The target is a nucleotidyltransferase domain-containing protein from Methanofollis.

Target sequence: METAAEAWPHVVGPLADHPAVLAIVLFGSTATGNRRPFSDIDLCIIASRPLQREEKEDLFSNSAPGFDLSLFQDLPLIIQYRVFRDGKVLFCRDEMQLQRLKGRTISRYLDFSHILRRCSERVLGECHARS

Starting binder sequence: PSWLERFLESESEEELRFMLRVMRAILERDDPSLSRLFARQFGFDVEEKSDAEVREQVRYLVRRFEAHLA

Computed backbone of the complex, before any changes:
């Protein structure tokens, strides 16, 4: 996919026109190729700054049937990480800003993952292997 | 919210069972600090919640994971 206008232009285009939108990322089963019949298409909107409630309502007024819109800033860290790990960027306004956000997100996730693994070893009393 | 369902659908069964084991152990030990850490990562607002409320948030996650894995 080359630009936001090339993938679902009736949804992505209006979202990309909104000045607070830094990026739009396709994620979930559609991004991984495991899409089920009748499932919504998951789009993650990444804002360039924190949004007020009214701004969020305006942004999501552009939703369309068959699409599930999420605001990156409202997603839990584990989902934010997967947006960058597995997602497909459909639109990006400022690539440098997006890369900085990605780096911060990955760093935060690694800190959490390290704590979770250490916690797991203590609470389960066992070293475990992921396989 | 649809993001939790999408997370459960996209994550490997092995990783989900690992997280489930950790959450169950946290609840068994009644560790509110770890409960807050875990719940926050799933988007729950934990800062003004009591330890009991945060514990219920973790229990909710356990039920959702169990239902998905059944």
């Amino acid at each position: 996919m080359e630009t936001a206008a090339e993938a679902w232009p009736h949804v992505v285009g209006p979202l990309a026109d909104h000045p607070a939108v830094l990026a739009i990322v396709l994620f979930g089963s559609t991004a991984t190729g495991n899409r089920r019949p009748f499932s919504d298409i998951d789009l993650c909107i990444i804002a360039s700054r924190p949004l007020q409630r009214e701004e969020k309502e305006d942004l999501f007024s552009n939703s369309a049937p068959g699409f599930d819109l999420s605001l990156f800033q409202d997603l839990p860290l584990i989902i934010q990480y997967r947006v960058f790990r597995d997602g497909k960027v459909l639109f990006c306004r400022d690539e440098m800003q997006l890369q900085r956000l990605k780096g911060r997100t990955i760093s935060r996730y690694l800190d959490f993952s390290h704590i979770l693994r250490r916690c797991s070893e203590r609470v389960l009393g066992e070293c475990h292997a992921r396989s | 919210p649809s993001w939790l369902e999408r997370f459960l659908e996209s994550e490997s069964e092995e990783e989900l069972r690992f997280m489930l084991r950790v959450m169950r152990a946290i609840l068994e030990r009644d560790d509110p600090s770890l409960s807050r850490l875990f719940a926050r990562q799933f988007g729950f607002d934990v800062e003004e919640k009591s330890d009991a409320e945060v514990r219920e948030q973790v229990r909710y996650l356990v039920r959702r994971f169990e239902a998905h894995l059944a």

All structures and outcomes described here are computational predictions, and none has been tested experimentally.

## Variant 1: E9R and R29I

Together, the binder substitutions E9R and R29I are predicted to weaken affinity relative to the baseline, the best design so far, which here is the starting sequence. In the baseline, E9 in helix 1 forms a salt bridge with target R36. R29 in helix 2 touches target V123 and hydrogen-bonds to the backbone of R122, despite their like charges. The variant cannot be placed reliably on the target. Repulsion from R36 and loss of the hydrogen bond are both plausible causes.

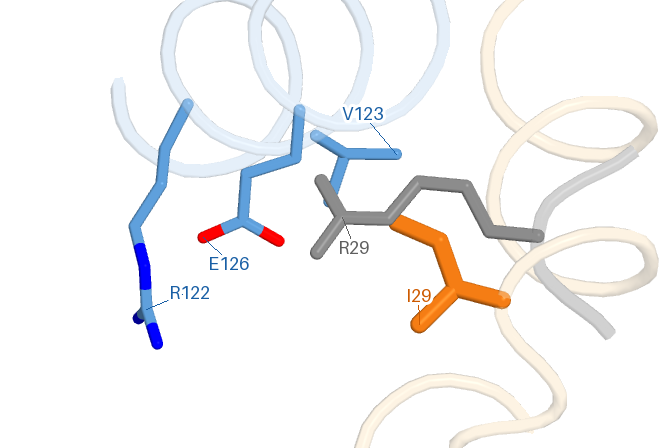
R29I near target R122, V123 and E126, with the old side chain in gray, the new one in orange and target residues in blue. Here and below, any dashes link polar atoms that lie close in one sampled model; the text follows the consensus of the predictions, so the two can differ.

## Variant 2: W3L and R6Q

Applied to helix 1, W3L and R6Q are predicted to be detrimental to binding. W3 rests against target L75, P76 and I79, while R6 forms a salt bridge with target D42. Leucine offers less nonpolar surface than tryptophan, and glutamine has no charge to pair with aspartate. The variant has no dependable binding geometry, so neither substitution can be singled out. Both are discarded.

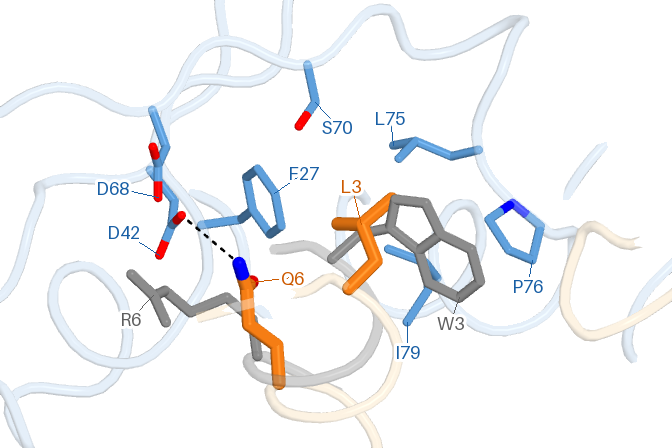
W3L and R6Q near target F27, D42, D68, L75, P76 and I79.

## Variant 3: S10E and V22A

With S10E and V22A, the design is predicted to outperform the baseline by a large margin. S10 in helix 1 has no consistent target contact, whereas E10 forms a salt bridge with target R82. In helix 2, V22 touches target L116 and S120, and the smaller A22 retains L116.

The binder also shifts. Its E11 gains a salt bridge with target R85, E15 hydrogen-bonds to Y109 and A25 meets C119, while F18 loses S120 and R29 loses V123. Better charge pairing and a closer fit of helix 2 may both contribute, but their effects are not separated. This variant becomes the baseline.

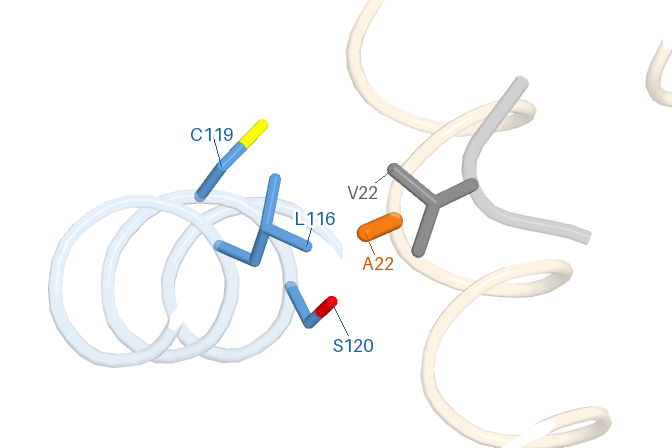
V22A near target L116, C119 and S120.

## Variant 4: E28A

The binding outlook for E28A is likely neutral. Neither glutamate nor alanine at this helix 2 position keeps a regular contact with the target, which probably explains the tolerance. Elsewhere, binder E10 picks up a contact with target S29, without evident benefit. The baseline is kept.

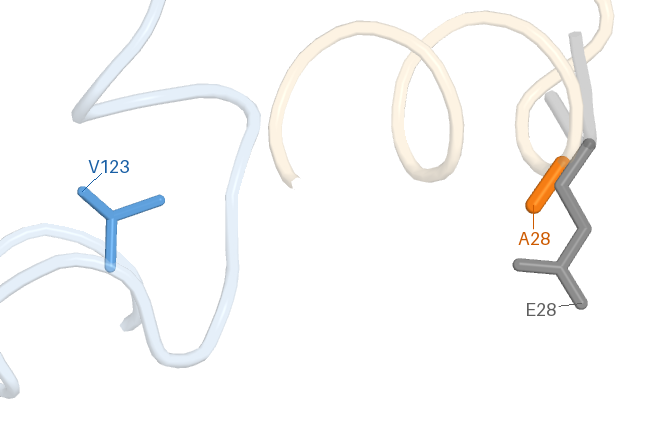
E28A near target V123.

## Variant 5: I26V

Introducing I26V into helix 2 leaves predicted affinity about the same. I26 only grazes target L116 and C119, and V26 sits against C119. Both side chains are branched and nonpolar, and the methylene group removed appears to add little to the interface. I26 is retained.

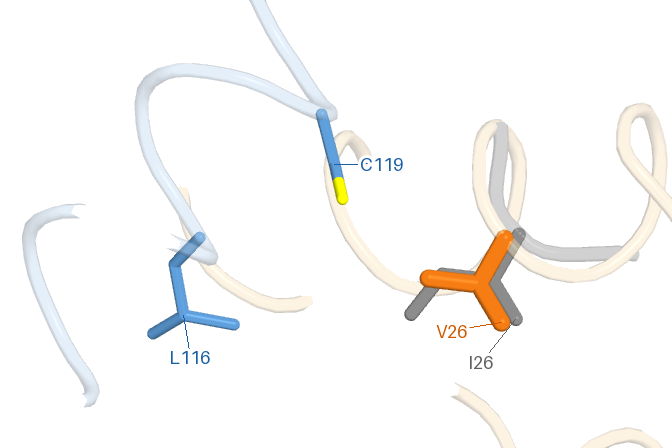
I26V near target L116 and C119.

## Variant 6: E9T

E9T yields a binder predicted to be roughly equivalent to the baseline. In the current pose, E9 in helix 1 makes only marginal contact with target R36, and T9 has no persistent partner. Binder E10 again gains a contact with target S29. A negative charge at position 9 therefore seems dispensable in this design, although the substitution offers no advantage and is not adopted.

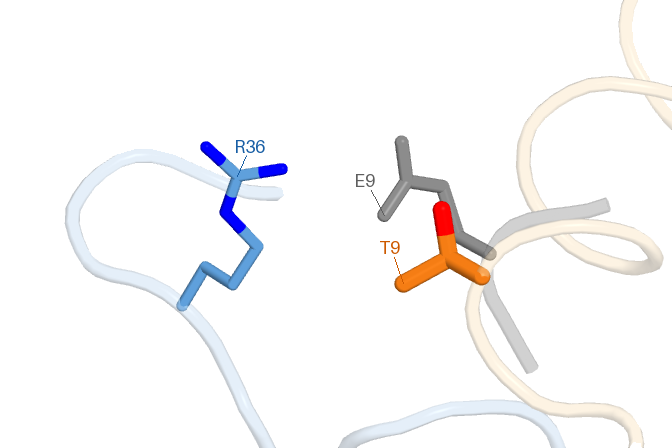
E9T near target R36.

## Variant 7: E10K

E10K is predicted to weaken affinity for the target. The salt bridge between binder E10 and target R82 disappears, and K10 merely brushes S29 and R82. Binder W3 also loses its contact with target F27. Reversing the charge puts a cation beside an arginine, so the result suggests that this part of helix 1 is better served by an acidic residue. E10 stays.

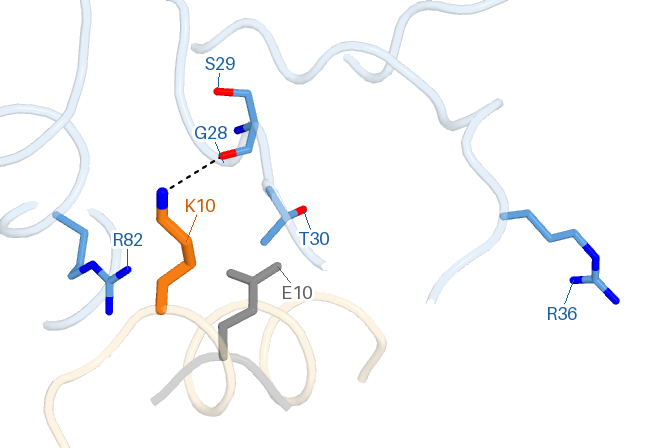
E10K near target S29, R36 and R82.

## Variant 8: E11Q

Applied to the loop after helix 1, E11Q is predicted to be strongly detrimental to binding. E11 forms salt bridges with target R82 and R85, whereas Q11 keeps only a hydrogen bond to R82. The hydrogen bond from binder E15 to target Y109 is also lost. Because glutamine nearly matches glutamate in size and shape, the large penalty points to the negative charge as the important feature. The substitution is rejected.

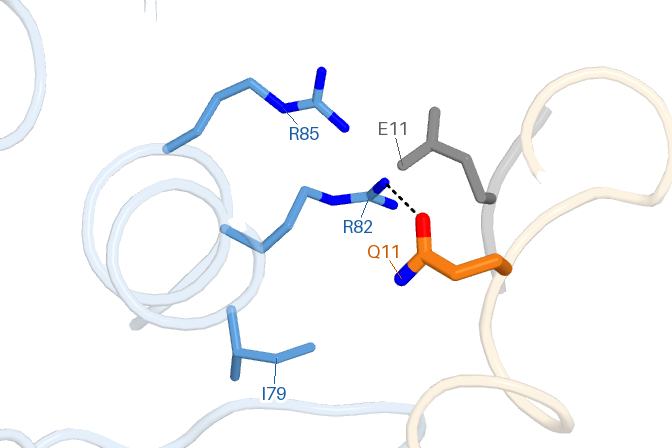
E11Q near target I79, R82 and R85.

## Variant 9: W3H

With W3H, the design is expected to roughly match the baseline as a binder. W3 in helix 1 covers target F27, L75, P76 and I79, while the smaller histidine ring keeps L75 and I79. Binder E10 gains a contact with target S29. The full tryptophan surface seems unnecessary, at least when another aromatic ring occupies the site. W3 is kept.

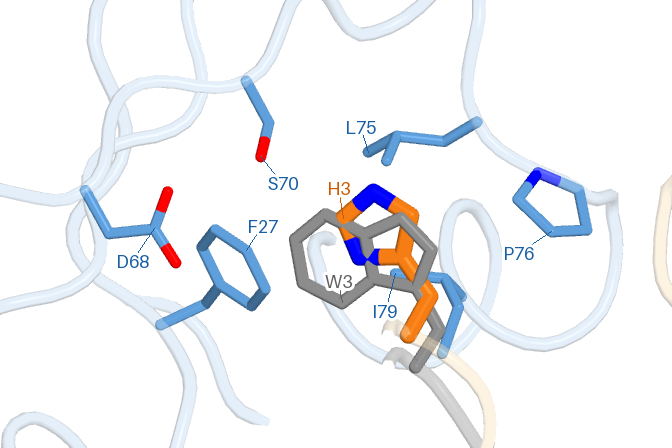
W3H near target F27, L75, P76 and I79.

## Variant 10: Q41N

For Q41N, the binding outlook is likely positive. Both residues at this helix 3 position lie against target L77 and F112, but with asparagine the binder backbone also hydrogen-bonds to the backbone of target I78. Elsewhere, binder F7 gains a contact with target I79, and E10 comes close to the like-charged D42. The new bond does not involve the side chain, so the shorter residue may help by letting the main chains approach. Q41N is carried into the baseline.

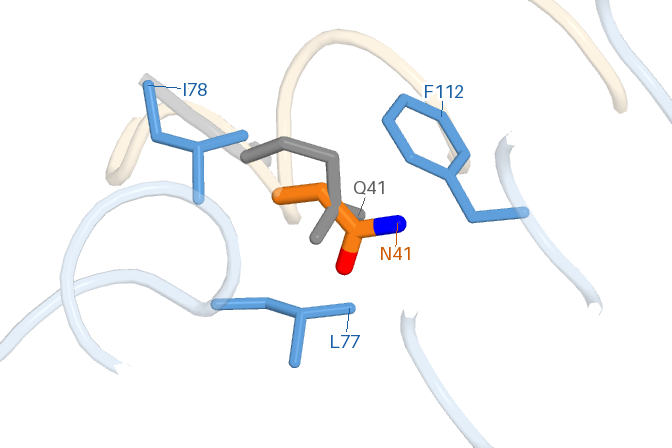
Q41N near target L77, I78 and F112.

## Variant 11: N41W

Introducing N41W into the binder sharply decreases its predicted affinity. Tryptophan touches target L77, I78, Y109 and F112, a broader surface than asparagine reaches, but the backbone hydrogen bond to I78 is gone. Binder A22 also loses a backbone hydrogen bond to target S120, and E10 moves away from D42. The bulky ring probably prevents close seating of the binder, a cost that the added nonpolar contact does not repay. N41 is retained.

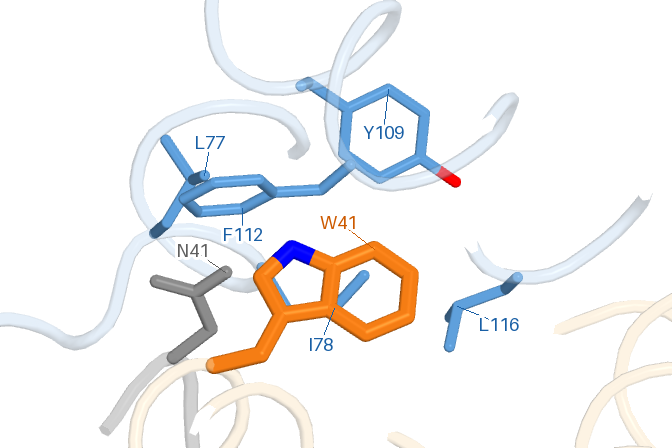
N41W near target L77, I78, Y109 and F112.

## Variant 12: R6L and N41W

R6L and N41W together yield a much looser predicted binder. R6 in helix 1 forms salt bridges with target D42 and D68, whereas L6 only skims F27, I79 and R82. W41 again lacks the backbone bond to target I78, and now touches I78, Y109, F112, S113 and L116.

The binder changes position. Its E15 trades target Y109 for a salt bridge with R117, F18 meets E121, E11 loses R85, and E10 lies near D86 instead of D42. Since N41W alone carries a large penalty, the separate cost of R6L is unknown. Neither is adopted.

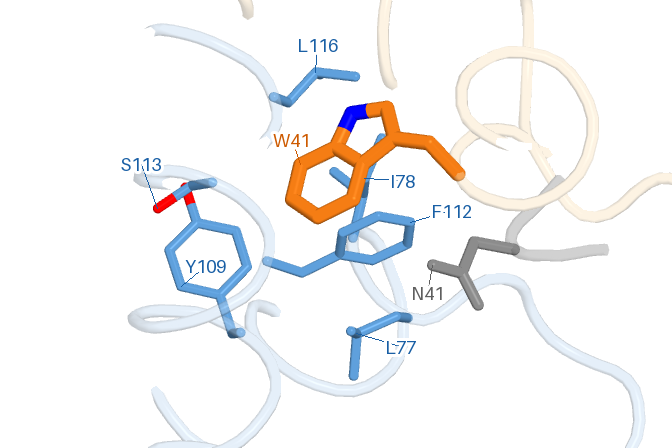
N41W near target I78, Y109, F112, S113 and L116.

## Variant 13: M19H

M19H is predicted to improve affinity for the target. M19 in helix 2 makes only glancing contact with target Y109, and H19 is similarly peripheral to I78, Y109 and L116. Binder F7 loses target I79, and E15 loses its hydrogen bond to Y109, which suggests that this bond is not essential. The contacts do not account for the gain. This variant becomes the baseline.

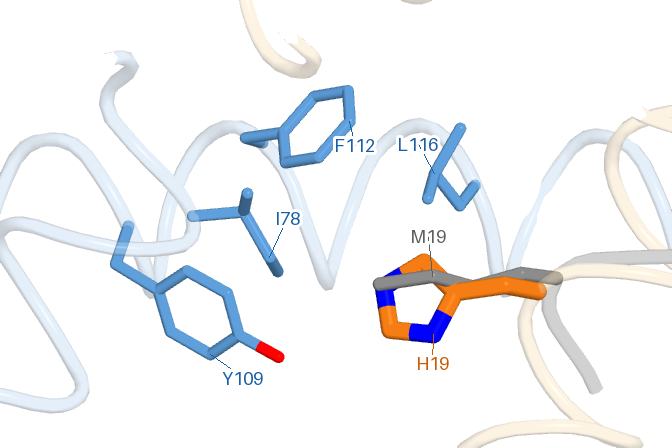
M19H near target I78, Y109, F112 and L116.

## Variant 14: R29I

Applied alone, R29I is predicted to be neutral for binding. R29 in helix 2 touches target C119 and lies near the like-charged R122. Isoleucine removes that charge and rests against C119, R122 and V123. Binder I26 gains target C119 and E28 gains V123, while W3 loses S70, with no clear net effect. This tolerance casts suspicion on E9R in variant 1, although the baseline has since changed. R29 stays.

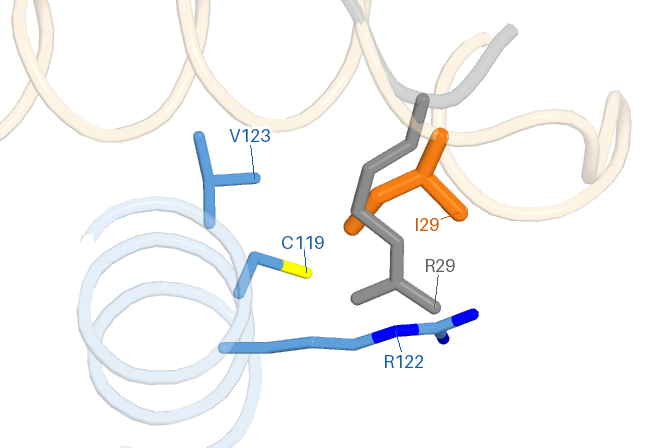
R29I near target C119, R122 and V123.

## Variant 15: R6Q and E11K

If R6Q and E11K are made together, the baseline is predicted to remain by far the better binder. R6Q removes the charge that pairs with target D42 and D68, and E11K places a positive charge where target R82 and R85 meet a negative one. No reliable bound arrangement emerges. Given the response to E11Q, the reversal at position 11 could be sufficient, but the individual effects are unresolved. Both are discarded.

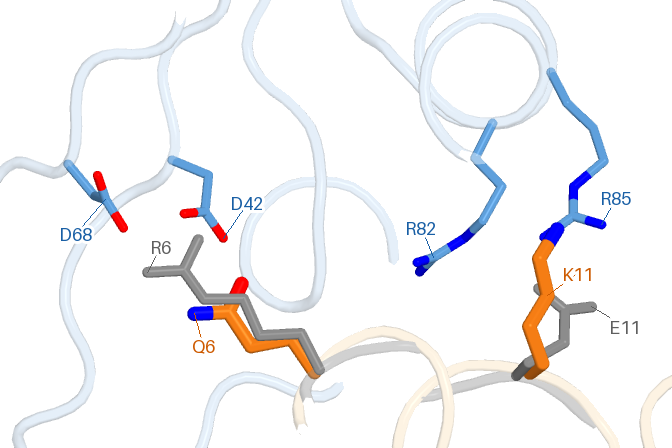
R6Q and E11K, laid onto the earlier design's pose, near target D42, D68, R82 and R85.

## Variant 16: N41R

The predicted binding outlook for N41R is strongly negative. Arginine keeps the contacts with target L77 and F112, but the backbone hydrogen bond moves from I78 to L77, and the new charge lies close to target R108. Binder E10 gains a hydrogen bond to the backbone of target S29. Repulsion may contribute, and the results with glutamine and tryptophan suggest that the longer side chain also fits poorly. N41 is kept.

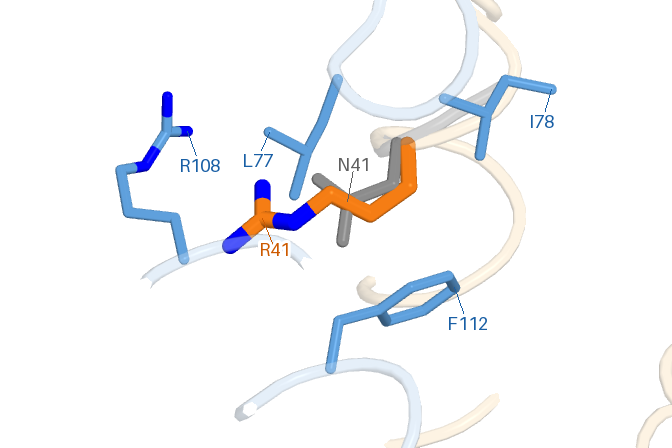
N41R near target L77, I78, R108 and F112.

## Variant 17: F38E

Introducing F38E into helix 3 greatly decreases predicted affinity. F38 lies against target F112 and L116, and with glutamate in its place the binder cannot be positioned with confidence. The likely cause is the exchange of an aromatic ring for a carboxylate, which is costly to bury against nonpolar side chains. The substitution is rejected.

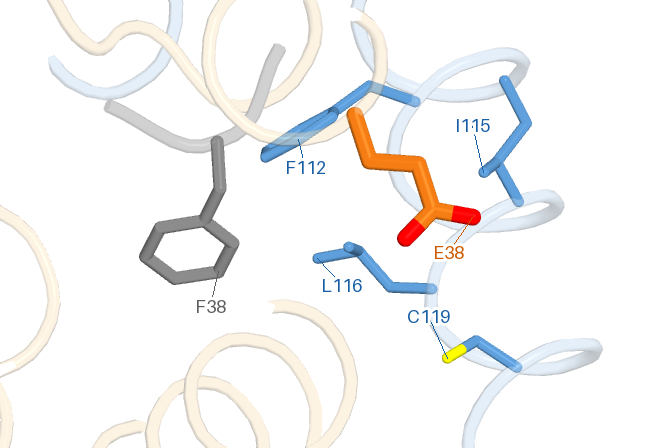
F38E, laid onto the earlier design's pose, near target F112, I115, L116 and C119.

## Final design and target preferences

The best design overall is variant 13, which carries S10E, V22A, M19H and Q41N. It is predicted to bind far better than the starting design, and its interface is modelled with confidence.

Final binder sequence: PSWLERFLEEESEEELRFHLRAMRAILERDDPSLSRLFARNFGFDVEEKSDAEVREQVRYLVRRFEAHLA

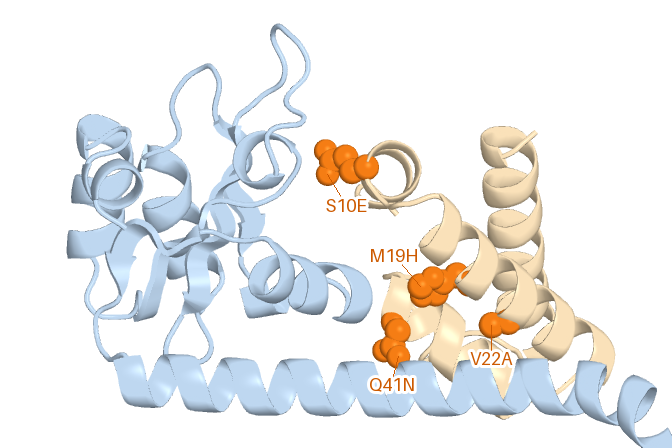
The final complex, with the target in pale blue, the binder in pale orange and side chains that differ from the start as orange spheres.

The predictions favor acidic residues at binder positions 10 and 11, facing target R82 and, for position 11, R85. R6 complements target D42 and D68, although it is never substituted alone.

The nonpolar interface has two parts. Binder W3, F7 and F42 cover the region around target L75 to I79, while F18, A22, A25, L37 and F38 line the helix from target F112 to V123. The models favor phenylalanine over glutamate at 38, and a compact asparagine at 41, which allows a backbone hydrogen bond to target I78. Alanine at 22 is supported only in combination with E10, and histidine at 19 is preferred for reasons that remain unclear. Positions 3, 9, 26, 28 and 29 each tolerate the single substitution tested.

The changes that the predictions disfavor are lysine at position 10, loss of the negative charge at 11, a carboxylate at 38, and a bulky or long, positively charged side chain at 41.